# Recognition of a DUF4442 domain-containing protein by a nanobody

The starting design was a nanobody lying across a largely helical surface of its target, a DUF4442 domain-containing protein. All structures and outcomes here are a model's predictions, plausible but untested by experiment.

Target: MSGPVNKLGKLVAKINSSSAPAFLREGALSTAFNAQVKMAGVAGIHVETLTEQKSVVSLKNSFRVQNHIGGVHACGMALLAESASGMVFGMNVRDSHLPLLKSMSMSYVKRAKGDLKAVATLTDAQRDEIAKSDKGEVLVNVVVTDSAGDSPVECEMRWVWVPKRK

Starting nanobody: QVQLVESGGGLVQAGGSLRLSCAASGITPNLPALGWYRQAPGKERELVAGIETDGGRKYYADSVKGRFTISRDNAKNTVYLQMNSLKPEDTAVYYCAAVRINNGLTMYWGQGTQVTVSS

Co-folded model of the target and the binder:
């Protein structure tokens, strides 16, 4: 891939290539996304890494996202996974097209401990299809881990892209 | 343009405290993060503390954890660095820095304020 495929990717590439320290660059990435996705901003979604191939996104177990027993709420975990998958997917969708979440499934298999991190990835084959086909869908790979290193959720994040003219 | 003005530097005895202030003025939308750098003689400039303006996430270099506290006063558009338990090795010029999202990422720097810690 010789360069960004959309306006979001151009902005992110300029932030990633900045000589600013990681903390300041991550603050800029997080603010850029949370300004567009207000629910992510309310929850405190934090962007550590964002490229066309990968996102690394975290959610602190803060008071505002806790369930009744002090862990991250189930919907907070879903928001985290959706945000990570949507970010990396959105990096690959042409400005002529609209990214949409088609379906989301979550299975809560262990009690989550502490803060959570999601890693979402796209293969080169998936990226090529998104960039070339007029519409389609992909299942974005997402792994969620907690502070103990366990995977407390299993999820499927299915995204589609469609032309804006419709 | 964003202008950053530092104050609060000076000479202090080891073990003492100082509070640095950084006031941001001018057109200041979307300053997602601010930070304090320092540069000692013969050393590279290093980020010692940072604060995100949205959500308040903070960063501290290992050398200052537990001694320095960064905070922000939204009403005054000012970021502070409380420096406690100062050591001679904290002697440096301290710079306020901020980032702005424009068409990319722009860094703004203050002029710097000298902090000298005598033994």
């Amino acid at each position: 891939m010789s360069g960004p495929v959309n306006k979001l990717g151009k902005l992110v590439a300029k932030i990633n290539s900045s000589s600013a320290p990681a903390f300041l660059r991550e603050g800029a990435l997080s603010t850029a996304f949370n300004a567009q996705v207000k629910m992510a901003g309310v929850a405190g979604i934090h962007v550590e890494t964002l490229t066309e191939q990968k996102s690394v996104v975290s959610l602190k177990n803060s008071f505002r996202v806790q369930n009744h027993i002090g862990g991250v709420h189930a919907c907070g975990m879903a928001l985290l996974a959706e945000s990570a998958s949507g970010m990396v997917f959105g990096m690959n969708v042409r400005d002529s097209h609209l990214p949409l979440l088609k379906s989301m499934s979550m299975s809560y298999v262990k009690r989550a401990k502490g803060d959570l991190k999601a890693v979402a990835t796209l293969t080169d084959a998936q990226r090529d299809e998104i960039a070339k086909s007029d519409k389609g869908e992909v299942l974005v790979n997402v792994v969620v881990t907690d502070s103990a290193g366990d995977s407390p959720v299993e999820c499927e994040m299915r995204w589609v892209w469609v032309p804006k003219r419709k | 343009q964003v202008q950053l003005v530092e104050s609060g530097g000076g000479l202090v005895q080891a073990g003492g405290s100082l509070r640095l202030s950084c006031a941001a003025s001018g057109i200041t939308p979307n300053l997602p993060a601010l930070g304090w750098y320092r540069q000692a003689p013969g050393k590279e400039r290093e980020l010692v503390a940072g604060i995100e303006t949205d959500g308040g996430r903070k960063y501290y270099a290992d050398s200052v954890k537990g001694r320095f506290t960064i905070s922000r006063d939204n009403a005054k558009n000012t970021v502070y660095l409380q420096m406690n338990s100062l050591k001679p090795e904290d002697t440096a010029v301290y710079y306020c820095a901020a980032v702005r999202i424009n068409n990319g990422l722009t860094m703004y720097w203050g002029q710097g304020t000298q902090v000298t810690v005598s033994s």

Numbering is sequential along each chain, and all mutations are in the nanobody. Its CDR3 residues Ile101 and Leu105 lay against a patch including target Leu11, Ile15 and Ala28, while Ala33 and Val99 met target Leu24. In CDR2, Glu52 and Tyr59 touched target Phe23, and Arg57 hydrogen-bonded to target His46. Each mutant was built on and compared with the incumbent, the best design so far.

## 1. G50R+E52D

Gly50 grazed target Phe23, and Glu52 rested on target Phe23 and Gly27. The mutant was predicted to bind far more weakly and was dropped. It had no reliable pose; arginine may have been too bulky for glycine's place.

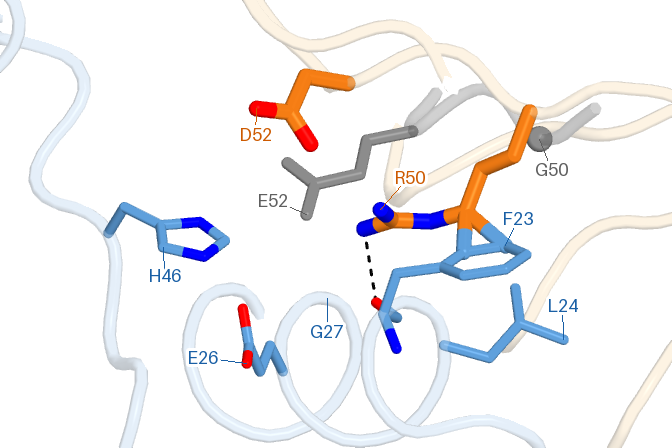
G50R and E52D near target Phe23, Gly27 and His46, with old side chains gray, new ones orange and target residues blue. The close-ups each come from a single predicted structure, whose polar contacts are dashed; the text counts only contacts that most of the models share.

## 2. I101L

Ile101 contacted target Leu11, Ala28, Thr31 and Ala32. Predicted binding hardly changed, so isoleucine stayed. Leucine exchanged target Ala28 for Ile15, while nanobody Leu105 lost some packing. The patch apparently tolerated either aliphatic shape.

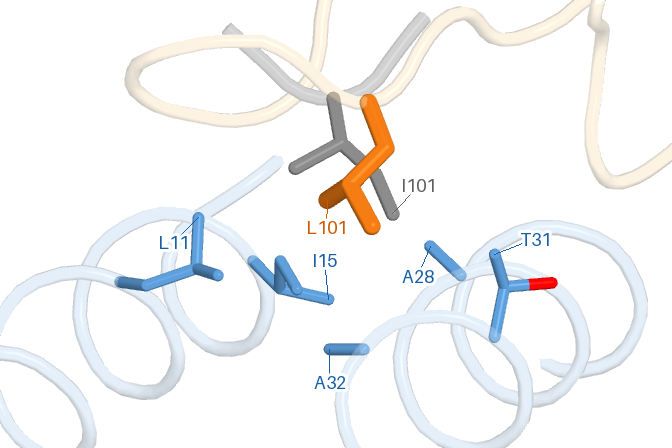
I101L among target Leu11, Ile15, Ala28, Thr31 and Ala32.

## 3. A33S+E52V+K58A

Ala33 touched target Leu24, Glu52 met target Phe23 and Gly27, and Lys58 skimmed that phenylalanine. Predicted to bind more weakly, this mutant was discarded. Ser33 hydrogen-bonded to the backbone of target Leu24 and Val52 preserved the packing, but Arg57 lost its bond to target His46, a possible cause.

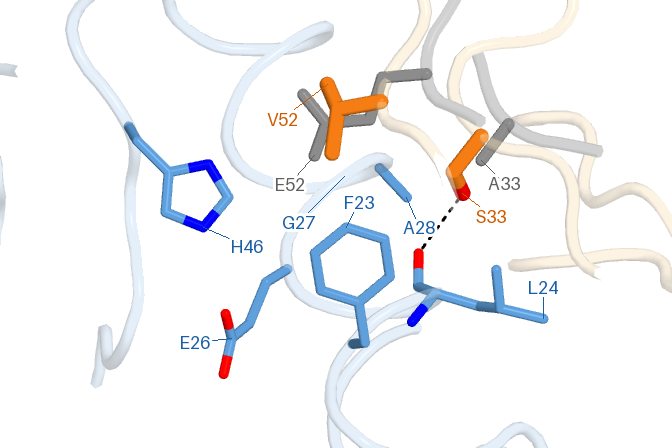
A33S and E52V near target Phe23, Leu24, Gly27 and His46.

## 4. K58Q+V99I

Lys58 lay at the edge of target Phe23, and Val99 against target Leu24. The mutant was predicted to bind about as tightly as the incumbent, which remained. Ile99 also reached target Ala28, a gain perhaps offset by packing lost at nanobody Ala33 and Met107.

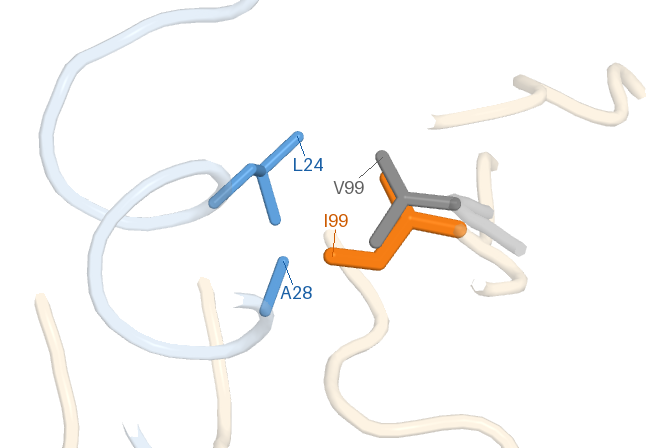
V99I beside target Leu24 and Ala28.

## 5. P32G+E52D

Pro32 in CDR1 sat on target Ala28 and Thr31, and Glu52 on target Phe23 and Gly27. This mutant was predicted to bind more tightly and became the incumbent. Both smaller residues made little contact, but Leu105 now reached target Ala28. Removing the rigid proline may have let the nanobody settle differently, although neither mutation was tested alone.

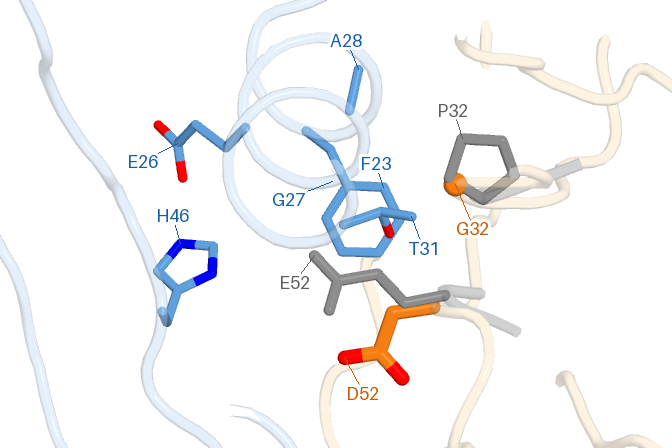
P32G and E52D near target Phe23, Gly27, Ala28 and Thr31.

## 6. I101K+N102G

Ile101 engaged target Leu11, Ala28 and Thr31, while Asn102 brushed target Leu11. Predicted binding was far weaker, and the incumbent stood. No dependable pose emerged, but a charged lysine would plausibly be costly to bury in this largely nonpolar patch.

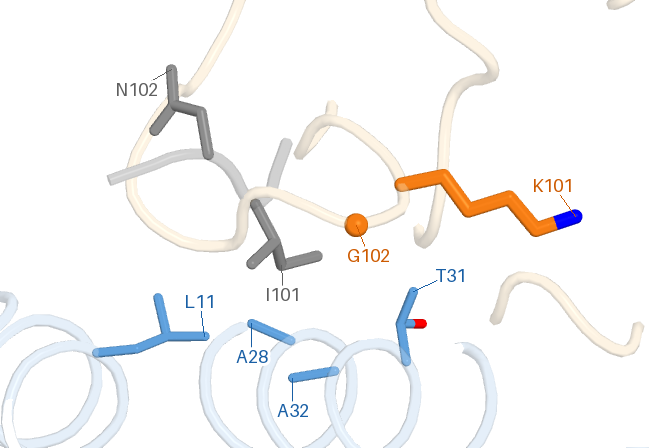
I101K and N102G, overlaid on the earlier pose, near target Leu11, Ala28, Thr31 and Ala32.

## 7. D54E+G56Y+R57K

In CDR2, Asp54 formed a salt bridge with target Arg64, Gly56 grazed target Lys60, and Arg57 engaged target Phe23 and His46. The combination was predicted to bind more weakly and was set aside. Tyr56 spread over target Gly44, Lys60, Ser62 and Arg64, and Lys57 paired with target Glu48. These gains apparently did not repay losing the original salt bridge and the hydrogen bond to target His46.

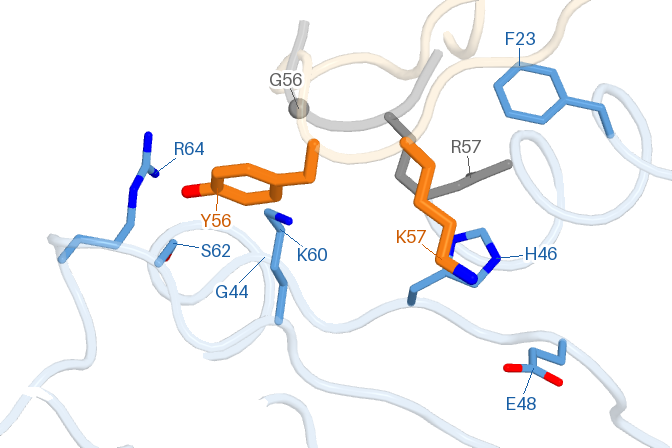
G56Y and R57K near target His46, Glu48, Lys60 and Arg64.

## 8. T53E

Thr53 in CDR2 made only glancing contact with target Thr31. Predicted binding was essentially unchanged, and threonine was retained. Glu53 remained peripheral, while Arg57 switched its hydrogen bond from target His46 to target Ser58, perhaps an even trade.

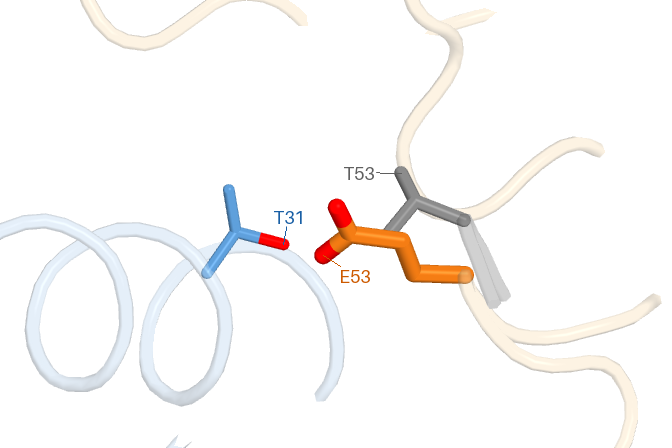
T53E beside target Thr31.

## 9. L105F

Leu105 lay against target Ile15, Ser18, Arg25 and Ala28. With phenylalanine there, the nanobody was predicted to bind more weakly, so the incumbent remained. The ring gained target Ala20 but lost target Arg25, and Ile101 parted from target Leu11. The larger residue may have disturbed its CDR3 neighbor.

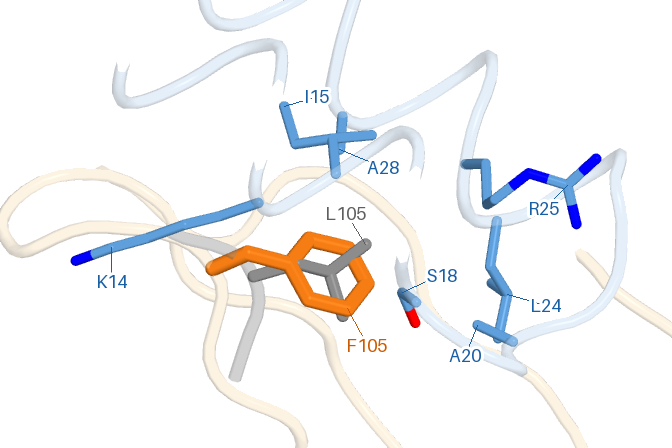
L105F among target Ile15, Ser18, Ala20, Arg25 and Ala28.

## 10. G32R+G56N+R57L

Gly32 skimmed target Gly27 and Thr31, Gly56 bordered target Lys60, and Arg57 held target Phe23 and His46. Far weaker binding was predicted, and the mutant was dropped. Its placement was uncertain; crowding at position 32 and leucine's lack of side-chain hydrogen bonding were both possible causes.

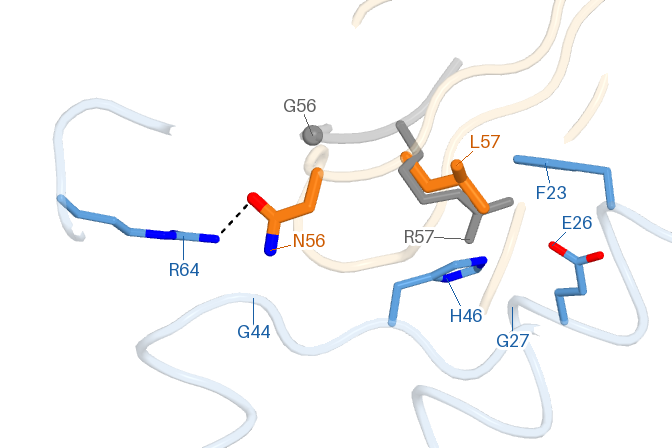
G56N and R57L near target Phe23, Gly44, His46 and Arg64.

## 11. L31P+D52N

Leu31 in CDR1 lightly touched target Thr31, as Asp52 did target Phe23. The incumbent stayed, since the mutant was predicted to bind about equally well. Both replacements remained marginal contacts, suggesting that the charge at position 52 mattered little.

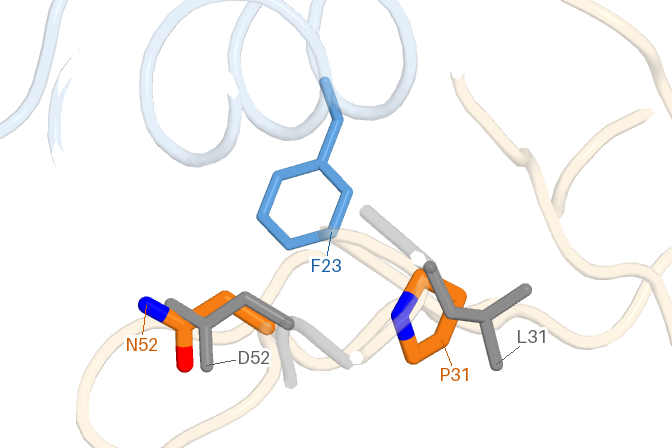
L31P and D52N with target Phe23.

## 12. G50L+N103E+G104Y

Gly50 bordered target Phe23, while Asn103 and Gly104 in CDR3 lay loosely around target Leu11 and Lys14. The mutant was predicted to bind far more weakly and was discarded. Without a trustworthy pose, contacts offered no explanation, though either glycine may have occupied a site too tight for bulk.

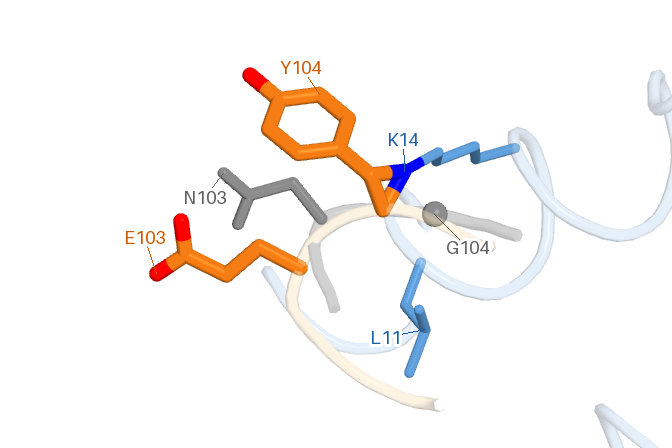
N103E and G104Y near target Leu11 and Lys14.

## 13. D54S

Asp54 was salt-bridged to target Arg64. The serine mutant was predicted to bind more tightly and took over as incumbent. Ser54 sat lightly against target Ser30, Thr31, Asn34 and Arg64, and Ala33 regained target Leu24. A small neutral residue probably fitted more easily; exposed salt bridges often scarcely repay the cost of displacing water.

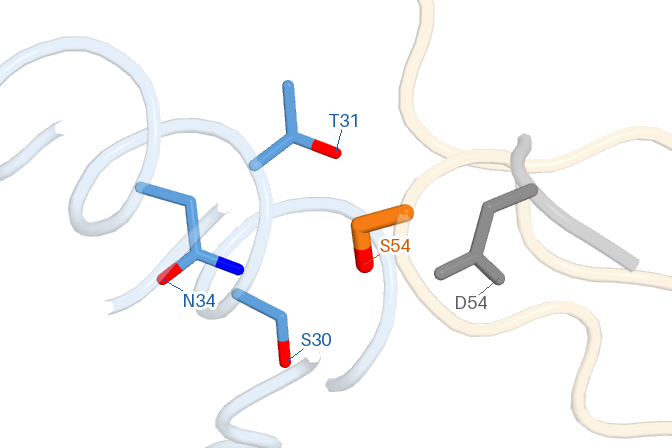
D54S near target Ser30, Thr31 and Asn34, with the old binder overlaid on the new pose.

## 14. A33M+I51T+N103W

Ala33 rested on target Leu24, Ile51 grazed target Phe23, and Asn103 hydrogen-bonded to target Lys14. Predicted binding weakened sharply, and none of the mutations was kept. Met33 added target Phe23 and Gly27, and Trp103 bonded to target Lys14 through its own backbone, but Leu105 lost target Arg25. These contacts did not explain so large a decline.

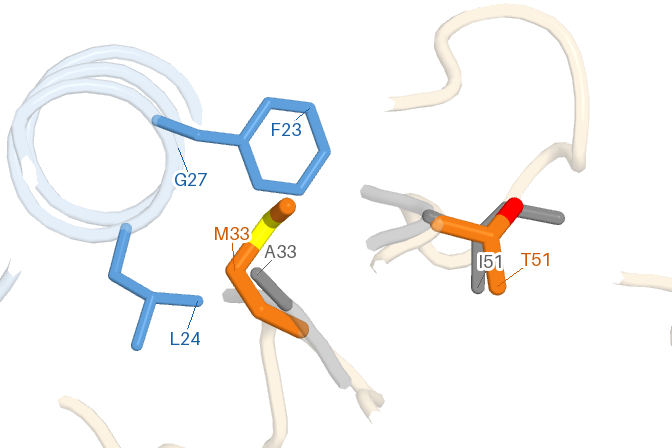
A33M and I51T near target Phe23, Leu24 and Gly27.

## 15. G32N+R57N

Gly32 lay close to target Gly27, Ala28 and Thr31, and Arg57 both leaned on and hydrogen-bonded to target His46. The mutant was predicted to bind far more weakly, leaving the incumbent in place. Asn57 bonded instead to the backbone of target Gly44, and Asn32 met target Thr31 while nanobody Ile101 and Leu105 lost packing. Shorter reach at 57 and added bulk at 32 could each have contributed.

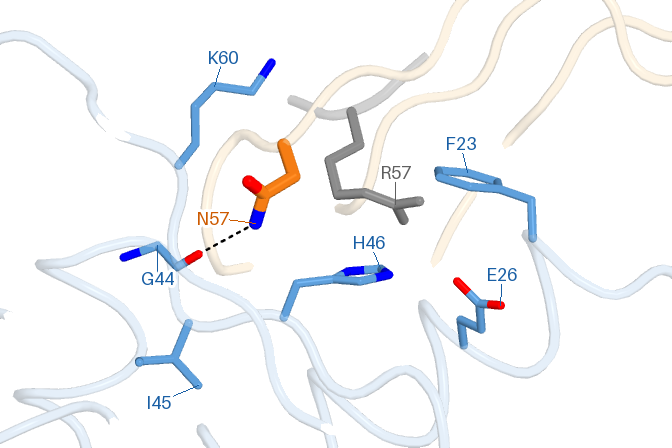
R57N near target Gly44, Ile45 and His46.

## 16. D52Q+I101V+L105F

Asp52 scarcely reached target Phe23, Gly27 and His46. Ile101 contacted target Leu11, Ala28 and Thr31, and Leu105 covered target Ile15, Ser18, Arg25 and Ala28. This mutant was predicted to bind more tightly and became the incumbent.

Gln52 hydrogen-bonded to target His46 and the backbone of target Phe23. Val101 held target Leu11, Ala28 and Ala32, while Phe105 kept leucine's partners and added target Ala20. Since L105F alone had been unfavorable, the smaller valine may have made room for the ring, or glutamine may have outweighed its cost.

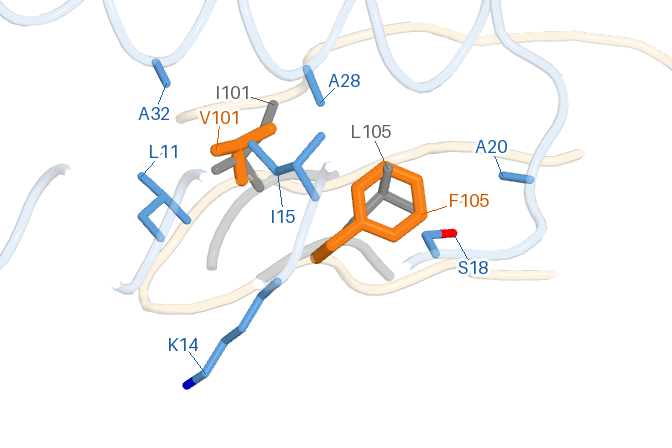
I101V and L105F among target Leu11, Ile15, Ala20, Ala28 and Ala32.

## The final design and the target's preferences

The best design was mutant 16, carrying P32G+E52Q+D54S+I101V+L105F relative to the start. It was predicted to bind far more tightly than the starting nanobody, with a confidently modelled interface.

Final nanobody: QVQLVESGGGLVQAGGSLRLSCAASGITPNLGALGWYRQAPGKERELVAGIQTSGGRKYYADSVKGRFTISRDNAKNTVYLQMNSLKPEDTAVYYCAAVRVNNGFTMYWGQGTQVTVSS

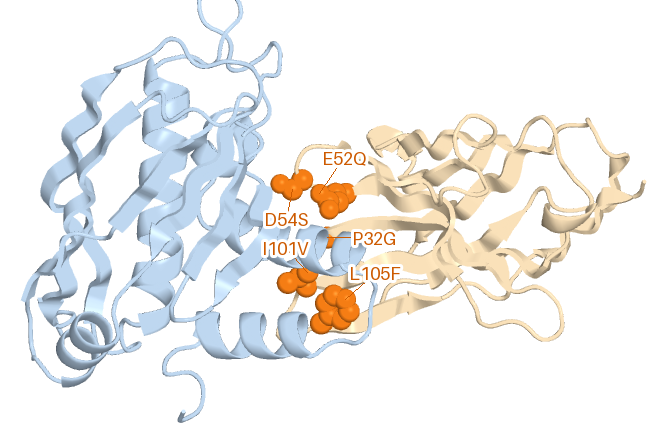
The final complex, with the target pale blue, the nanobody pale orange and the changed side chains as orange spheres.

The predictions favored nonpolar cover for the target's helices: an aliphatic residue at nanobody position 101 against target Leu11 and Ala28, and a larger hydrophobe at 105 against target Ile15, the two best chosen together. Nanobody Ala33, Tyr37, Leu47, Val99 and Met107 surrounded target Leu24, and Tyr59 covered target Phe23.

In CDR2 they favored hydrogen-bonding side chains of suitable reach: Gln52 and Arg57 for target His46, and the small Ser54 for target Asn34.

They disfavored mutants that enlarged nanobody Gly32 or Gly50, put a charge at 101 or replaced Arg57, although each of these warnings rests on combined mutations. Extra contacts alone did not ensure tighter predicted binding, particularly when existing ones were lost.